# Tuning a minibinder against the polar helices of spore protein Tlp

A helical surface covered in charged and polar side chains is awkward to bind. Water already satisfies those groups, so a binder has to replace the hydrogen bonds it displaces while finding what nonpolar surface it can. That was the problem posed by Tlp, a small, acid-soluble spore protein from Bacillaceae.

Target sequence: MNHRPDDRRDNAQKLQSMVQNTLENIDKAEESMAYTDSEEQLESIRQKNERRKDSIESFRQEIKDESQS

Starting 81-residue minibinder: SEDEELREAIEEFIKVAEEFKKKPSIKTAERARAAMRSVAMLDNMALINPPELDKKVSKARKEHKKIMRIREKLRAELAAQ

All structures and binding effects here were computed, not measured. A script chose the mutations and applied them to the baseline, meaning the best design up to that point.

## A46L/K66E

With A46L/K66E, predicted binding was weaker. In the binder's loop, Leu46 kept alanine's backbone hydrogen bond to target Lys48 and added one to target Arg52, while position 66 had no steady contact before or after. Binder Asn44, however, lost side-chain hydrogen bonds to target Asn21, Asn25 and Arg52. That may explain the decline, though neither mutation could be singled out.

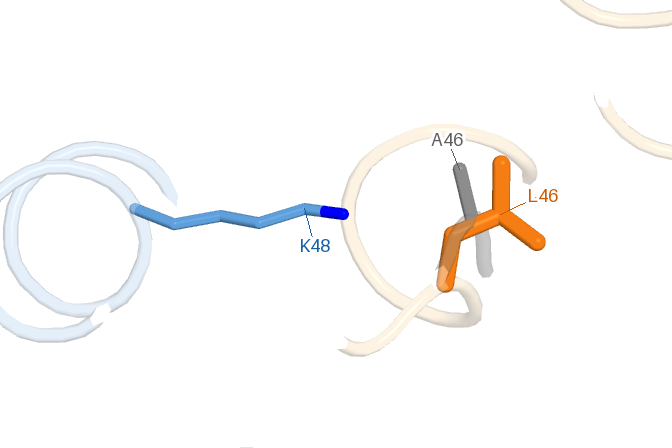
A46L beside target Lys48, with the old side chain gray, the new one orange and the target blue. The close-ups each come from a single predicted structure, whose polar contacts are dashed; the text follows the consensus of the predictions, so the two can differ.

## R37H/N49S

R37H/N49S strengthened predicted binding and became the baseline. On helix 2, His37 replaced arginine's salt bridge to target Glu62 with a hydrogen bond, staying against target Met18 but leaving Leu15. In the loop, Asn49 had only grazed Tlp, whereas Ser49 hydrogen-bonded to target Lys48 and made a backbone bond with target Ser44. Binder Leu47 and Ile48 also gained packing, so the smaller serine may have let the loop settle closer.

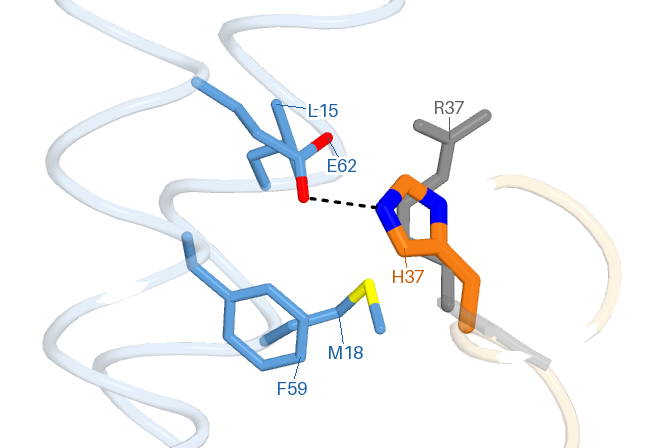
R37H with target Leu15, Met18, Phe59 and Glu62.

## H37R/S58T

Predicted binding weakened with H37R/S58T. Arg37 recovered its salt bridge to target Glu62, but on helix 3, Thr58 lost serine's hydrogen bond to target Arg51. Binder Asn44 also lost side-chain bonds to target Asn25 and Arg52, and the restored charge pair apparently did not compensate.

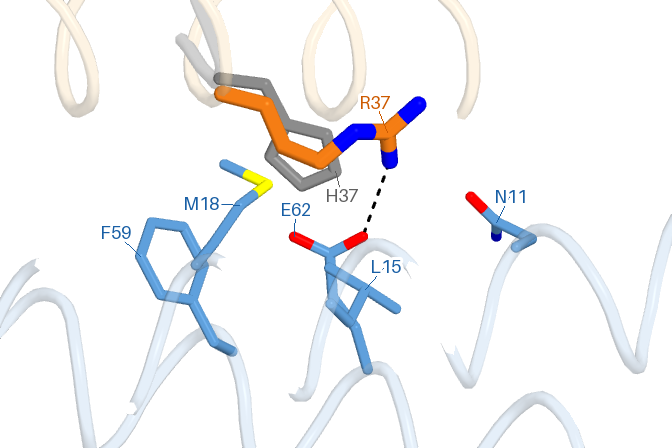
H37R among target Asn11, Leu15, Met18, Phe59 and Glu62.

## D54Y/V57W

D54Y/V57W made predicted binding far weaker. On helix 3, binder Asp54 had hydrogen-bonded to target Ser44 and formed a salt bridge with target Arg51, against which binder Val57 rested. The variant had no reliable pose, so lost charge and aromatic crowding were only plausible causes.

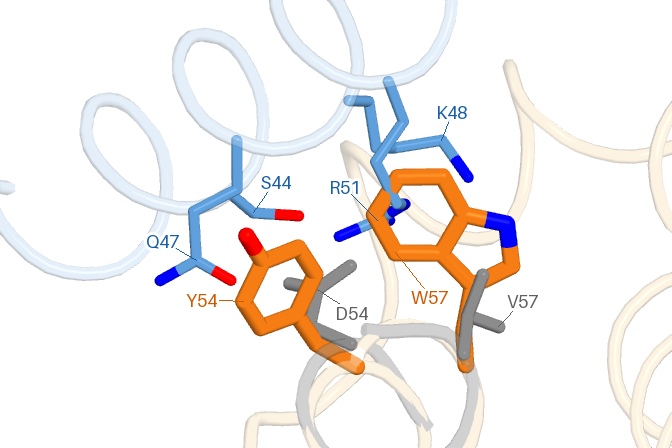
D54Y/V57W laid onto the baseline pose, near target Ser44, Gln47, Lys48 and Arg51.

## D43E/I48E

Much weaker binding was predicted for D43E/I48E. Binder Asp43, on helix 2, had paired with target Lys48 and Arg51, while the loop's Ile48 lay against target Gln41 and Ile45. No dependable complex emerged. The longer acid may have misplaced its charge, or glutamate may have been costly to bury beside an isoleucine.

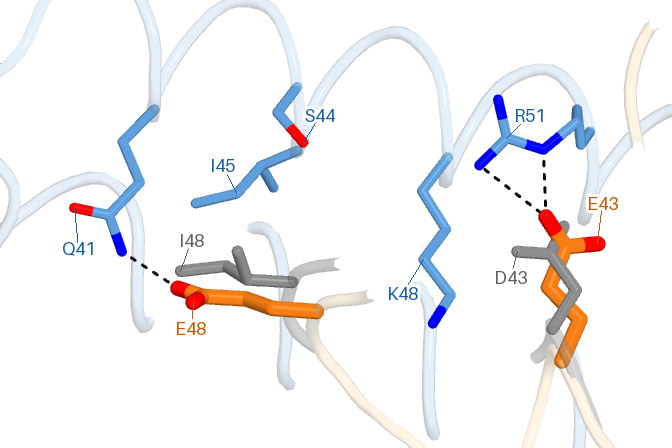
D43E/I48E with target Gln41, Ser44, Ile45, Lys48 and Arg51.

## H37Y/D54T

For H37Y/D54T, predicted binding was far weaker, and the binder's placement was uncertain. Tyrosine added bulk where His37 had met target Met18 and Glu62. Threonine removed the charge that had paired with target Arg51, and either change could have contributed.

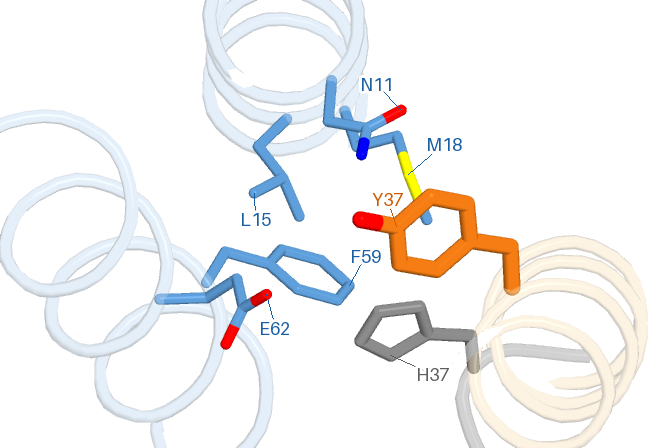
H37Y near target Leu15, Met18, Phe59 and Glu62.

## D43A/D54S

D43A/D54S greatly weakened predicted binding and left no trustworthy pose. Both binder aspartates had formed salt bridges with target Arg51, and Asp43 also reached target Lys48. Alanine and serine presumably left that basic patch without counter-charges.

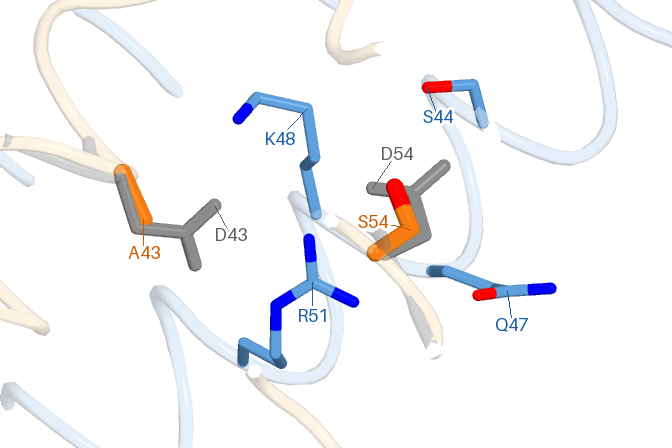
D43A/D54S overlaid on the baseline pose, with target Ser44, Gln47, Lys48 and Arg51.

## H37F/A40R/D54P/V57S

Predicted binding was much weaker after H37F/A40R/D54P/V57S. With no convincing pose, only chemistry offered clues. Phenylalanine could not reproduce histidine's hydrogen bond to target Glu62, and arginine needed room where Ala40 had brushed target Ser55 and Phe59. Proline and serine removed an acid and a nonpolar partner of target Arg51.

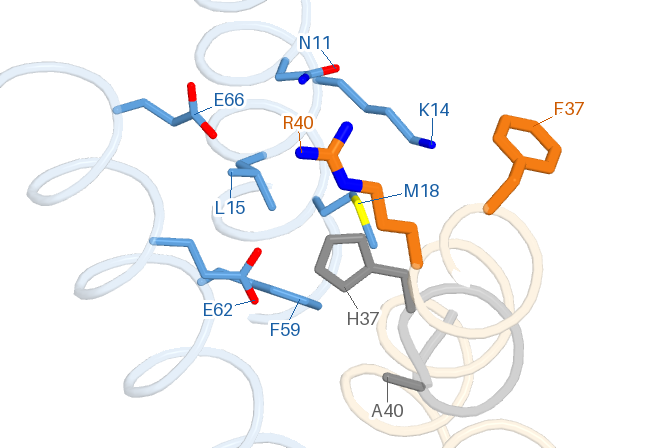
H37F/A40R placed on the baseline pose, near target residues including Met18, Phe59 and Glu62.

## R33N/N44W/A46E/S58Q

The R33N/N44W/A46E/S58Q variant was predicted to bind far more weakly and could not be placed reliably. Binder Arg33 had paired with target Glu62, Ala46 had made backbone bonds, and binder Ser58 had bonded to target Arg51. Asn44, at the end of helix 2, had linked target Asn21, Asn25 and Arg52, a network that bulky tryptophan was unlikely to preserve. The individual effects could not be separated.

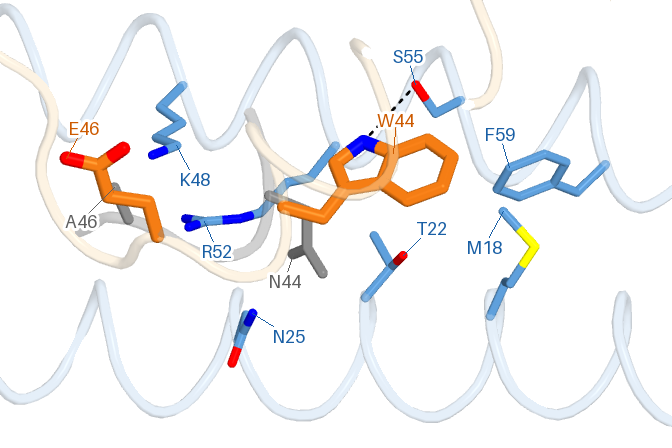
N44W/A46E with target residues including Thr22, Asn25, Lys48 and Arg52.

## D43A/R61D

D43A/R61D gave far weaker predicted binding, with the pose unresolved. Alanine removed the acid serving target Lys48 and Arg51. On helix 3, a short aspartate replaced Arg61, which had reached target Ser55 and the backbone of target Arg51. An acid at this new position apparently could not stand in for binder Asp43.

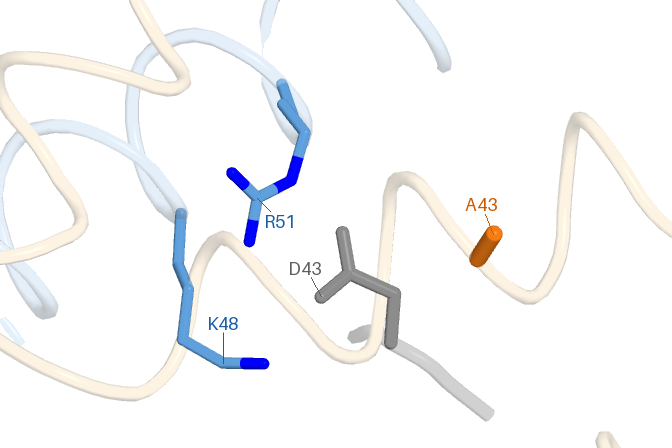
D43A superimposed on the baseline pose beside target Lys48 and Arg51.

## S49N/D54K

With S49N/D54K, predicted binding became much weaker, and no clear binding mode was found. The loop lost the serine that had engaged target Ser44 and Lys48. Lysine also put a positive charge where an acid had faced target Arg51, probably turning attraction into repulsion.

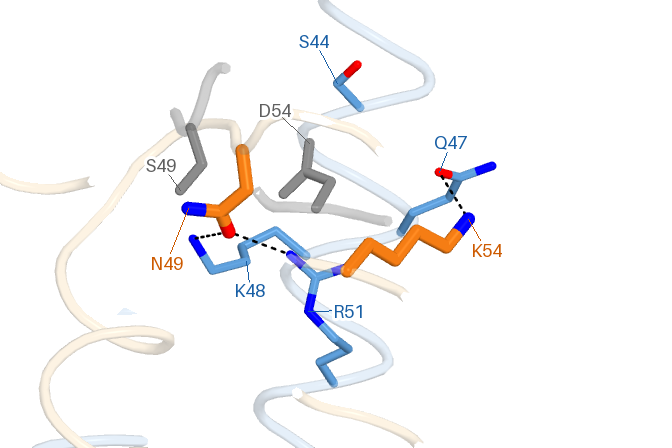
S49N/D54K with target Ser44, Gln47, Lys48 and Arg51.

## L47Y/D54T

L47Y/D54T sharply weakened predicted binding. The loop's Leu47 had covered target Ala29, Ser32 and Ile45, but tyrosine kept only Ser32, adding a hydrogen bond to it. Thr54 touched target Arg51 without a salt bridge and lost the bond to target Ser44. New packing by binder Met41 evidently did not offset these losses.

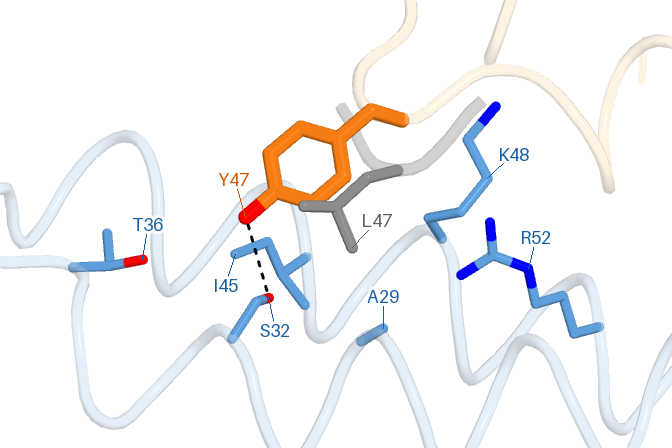
L47Y amid target residues including Ala29, Ser32 and Ile45.

## H37Y/D54S/R61H/K65Y

Far weaker predicted binding followed H37Y/D54S/R61H/K65Y. Tyr37 kept a hydrogen bond to target Glu62 and extended its packing to target Leu15. Along helix 3, however, Ser54 and His61 scarcely reached Tlp, and Tyr65 lost lysine's salt bridge to target Asp54. The loss of these polar links probably outweighed the added packing.

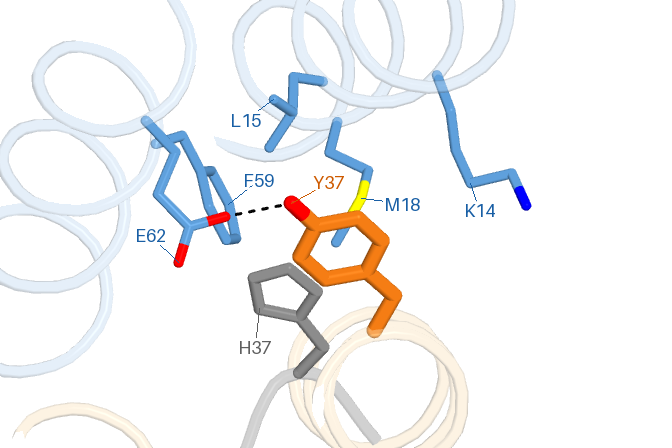
H37Y with target Lys14, Leu15, Met18, Phe59 and Glu62.

## S49E/K65H

S49E/K65H left predicted binding much weaker. Glu49 gained a salt bridge to target Lys48 but gave up serine's hydrogen bonds to that residue and target Ser44. His65, shorter than lysine and mostly neutral, no longer paired with target Asp54. The new charge pair seemed a poor trade.

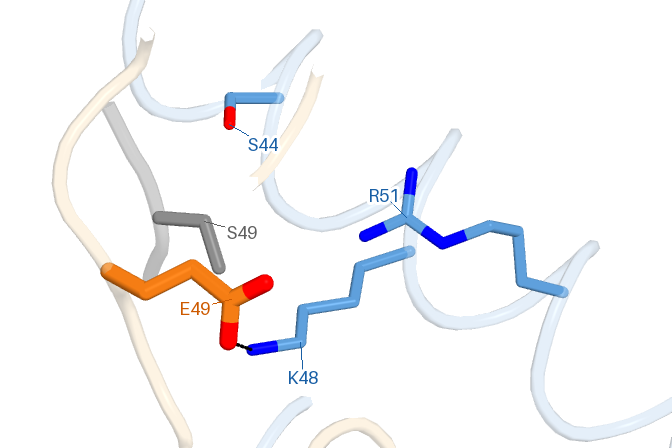
S49E beside target Ser44, Lys48 and Arg51.

## H37K/N44S

Binding was predicted to be far weaker with H37K/N44S. Lys37 formed a salt bridge with target Glu62, but binder Arg33 lost its own, suggesting competition for that acid. Ser44 in the binder kept the backbone bonds to target Asn25 and Arg52 but lost asparagine's side-chain network, probably through lack of reach.

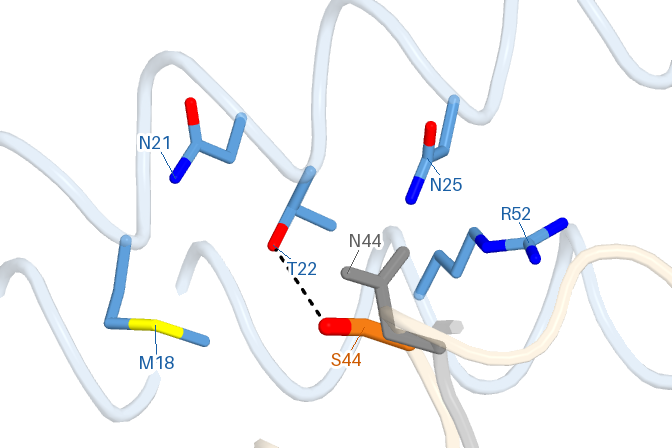
N44S with target Met18, Asn21, Thr22, Asn25 and Arg52.

## A46D/R61M

Predicted binding was stronger with A46D/R61M, and both mutations were carried forward. Asp46 kept the backbone bonds to target Lys48 and Arg52. Met61 gave up arginine's hydrogen bonds but still lay against target Arg51, and binder Asp54 gained a backbone bond to that residue. Both mutations made the binder less positive near a basic patch, which may have eased repulsion.

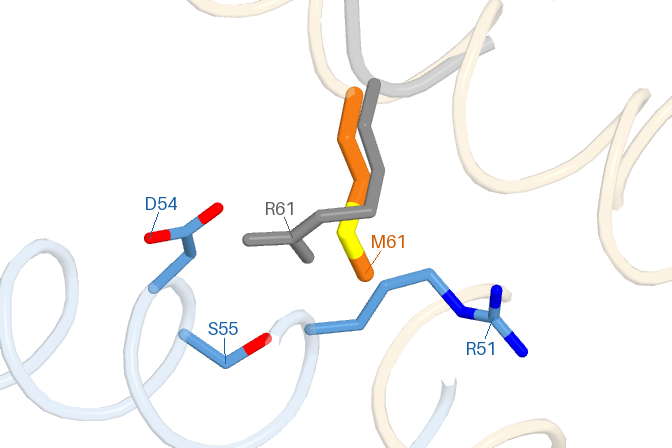
R61M near target Arg51, Asp54 and Ser55.

## D46L/V57L/H64F/R75K

D46L/V57L/H64F/R75K gave stronger predicted binding and became the baseline. Leu46 preserved the backbone bonds, suggesting that no acid was needed there. Leu57 stayed against target Arg51, Phe64 rested on target Ser58 where histidine had hardly reached, and position 75 remained marginal. Binder Met61 shifted from target Arg51 to target Asp54, and binder Arg33 regained a salt bridge to target Asp65. Fuller packing along helix 3 was a plausible cause, though no mutation was isolated.

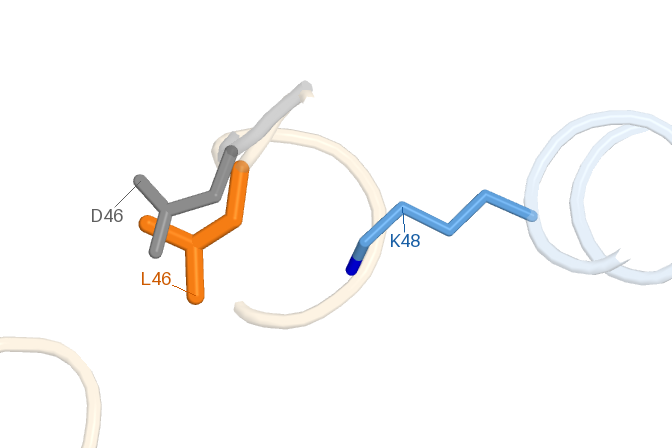
D46L beside target Lys48.

## L57E/M61L

After L57E/M61L, predicted binding was far weaker. Glu57 still touched target Arg51 but formed no salt bridge, and Leu61 still touched target Asp54, so the local contacts explained little. Partly burying an unpaired acid may have been costly. Elsewhere, binder Arg33 and Asn44 lost their links to target Asp65 and Asn21, respectively.

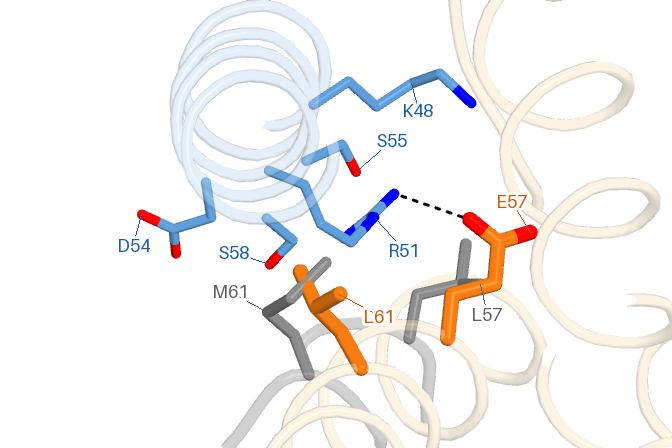
L57E/M61L with target Lys48, Arg51, Asp54, Ser55 and Ser58.

## What the predictions favored

The best design carried R37H/A46L/N49S/V57L/R61M/H64F/R75K. Its interface was confidently modelled, and its predicted binding was far stronger than that of the starting design.

Final sequence: SEDEELREAIEEFIKVAEEFKKKPSIKTAERARAAMHSVAMLDNMLLISPPELDKKLSKAMKEFKKIMRIREKLKAELAAQ

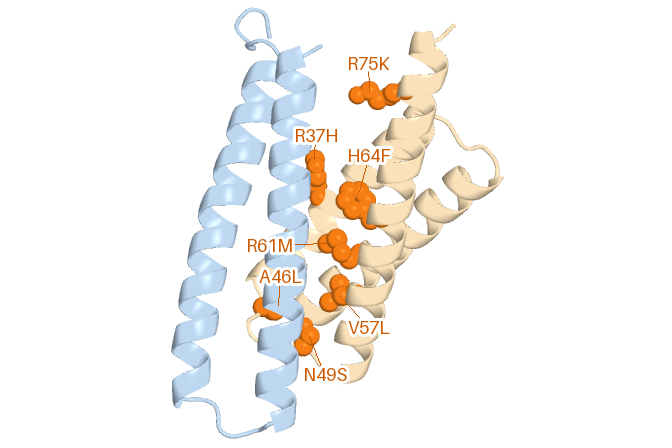
The final complex, with Tlp pale blue, the binder pale orange and side chains that differ from the start as orange spheres.

The predictions favored a precise polar core: binder aspartates at 43 and 54 facing the target's Lys48 and Arg51 patch, and binder Asn44 linking target Asn21, Asn25 and Arg52. Small serines at binder positions 49 and 58 added hydrogen bonds. Farther out, binder Arg33 and His37 served target Glu62, binder Arg33 and Arg71 paired with target Asp65, and binder Lys65 paired with target Asp54.

Around that core, they favored nonpolar binder side chains: Leu47 and Ile48 against target Ile45, and Leu57, Met61 and Phe64 along helix 3. Position 46 bonded through its backbone and accepted different side chains.

Because mutations always came in groups, the warnings were inferences too. Every variant that replaced binder Asp43, Asn44 or Asp54 had far weaker predicted binding. The predictions also argued against losing binder Lys65, placing glutamate at 48, 49 or 57, and trading established hydrogen bonds for an extra salt bridge.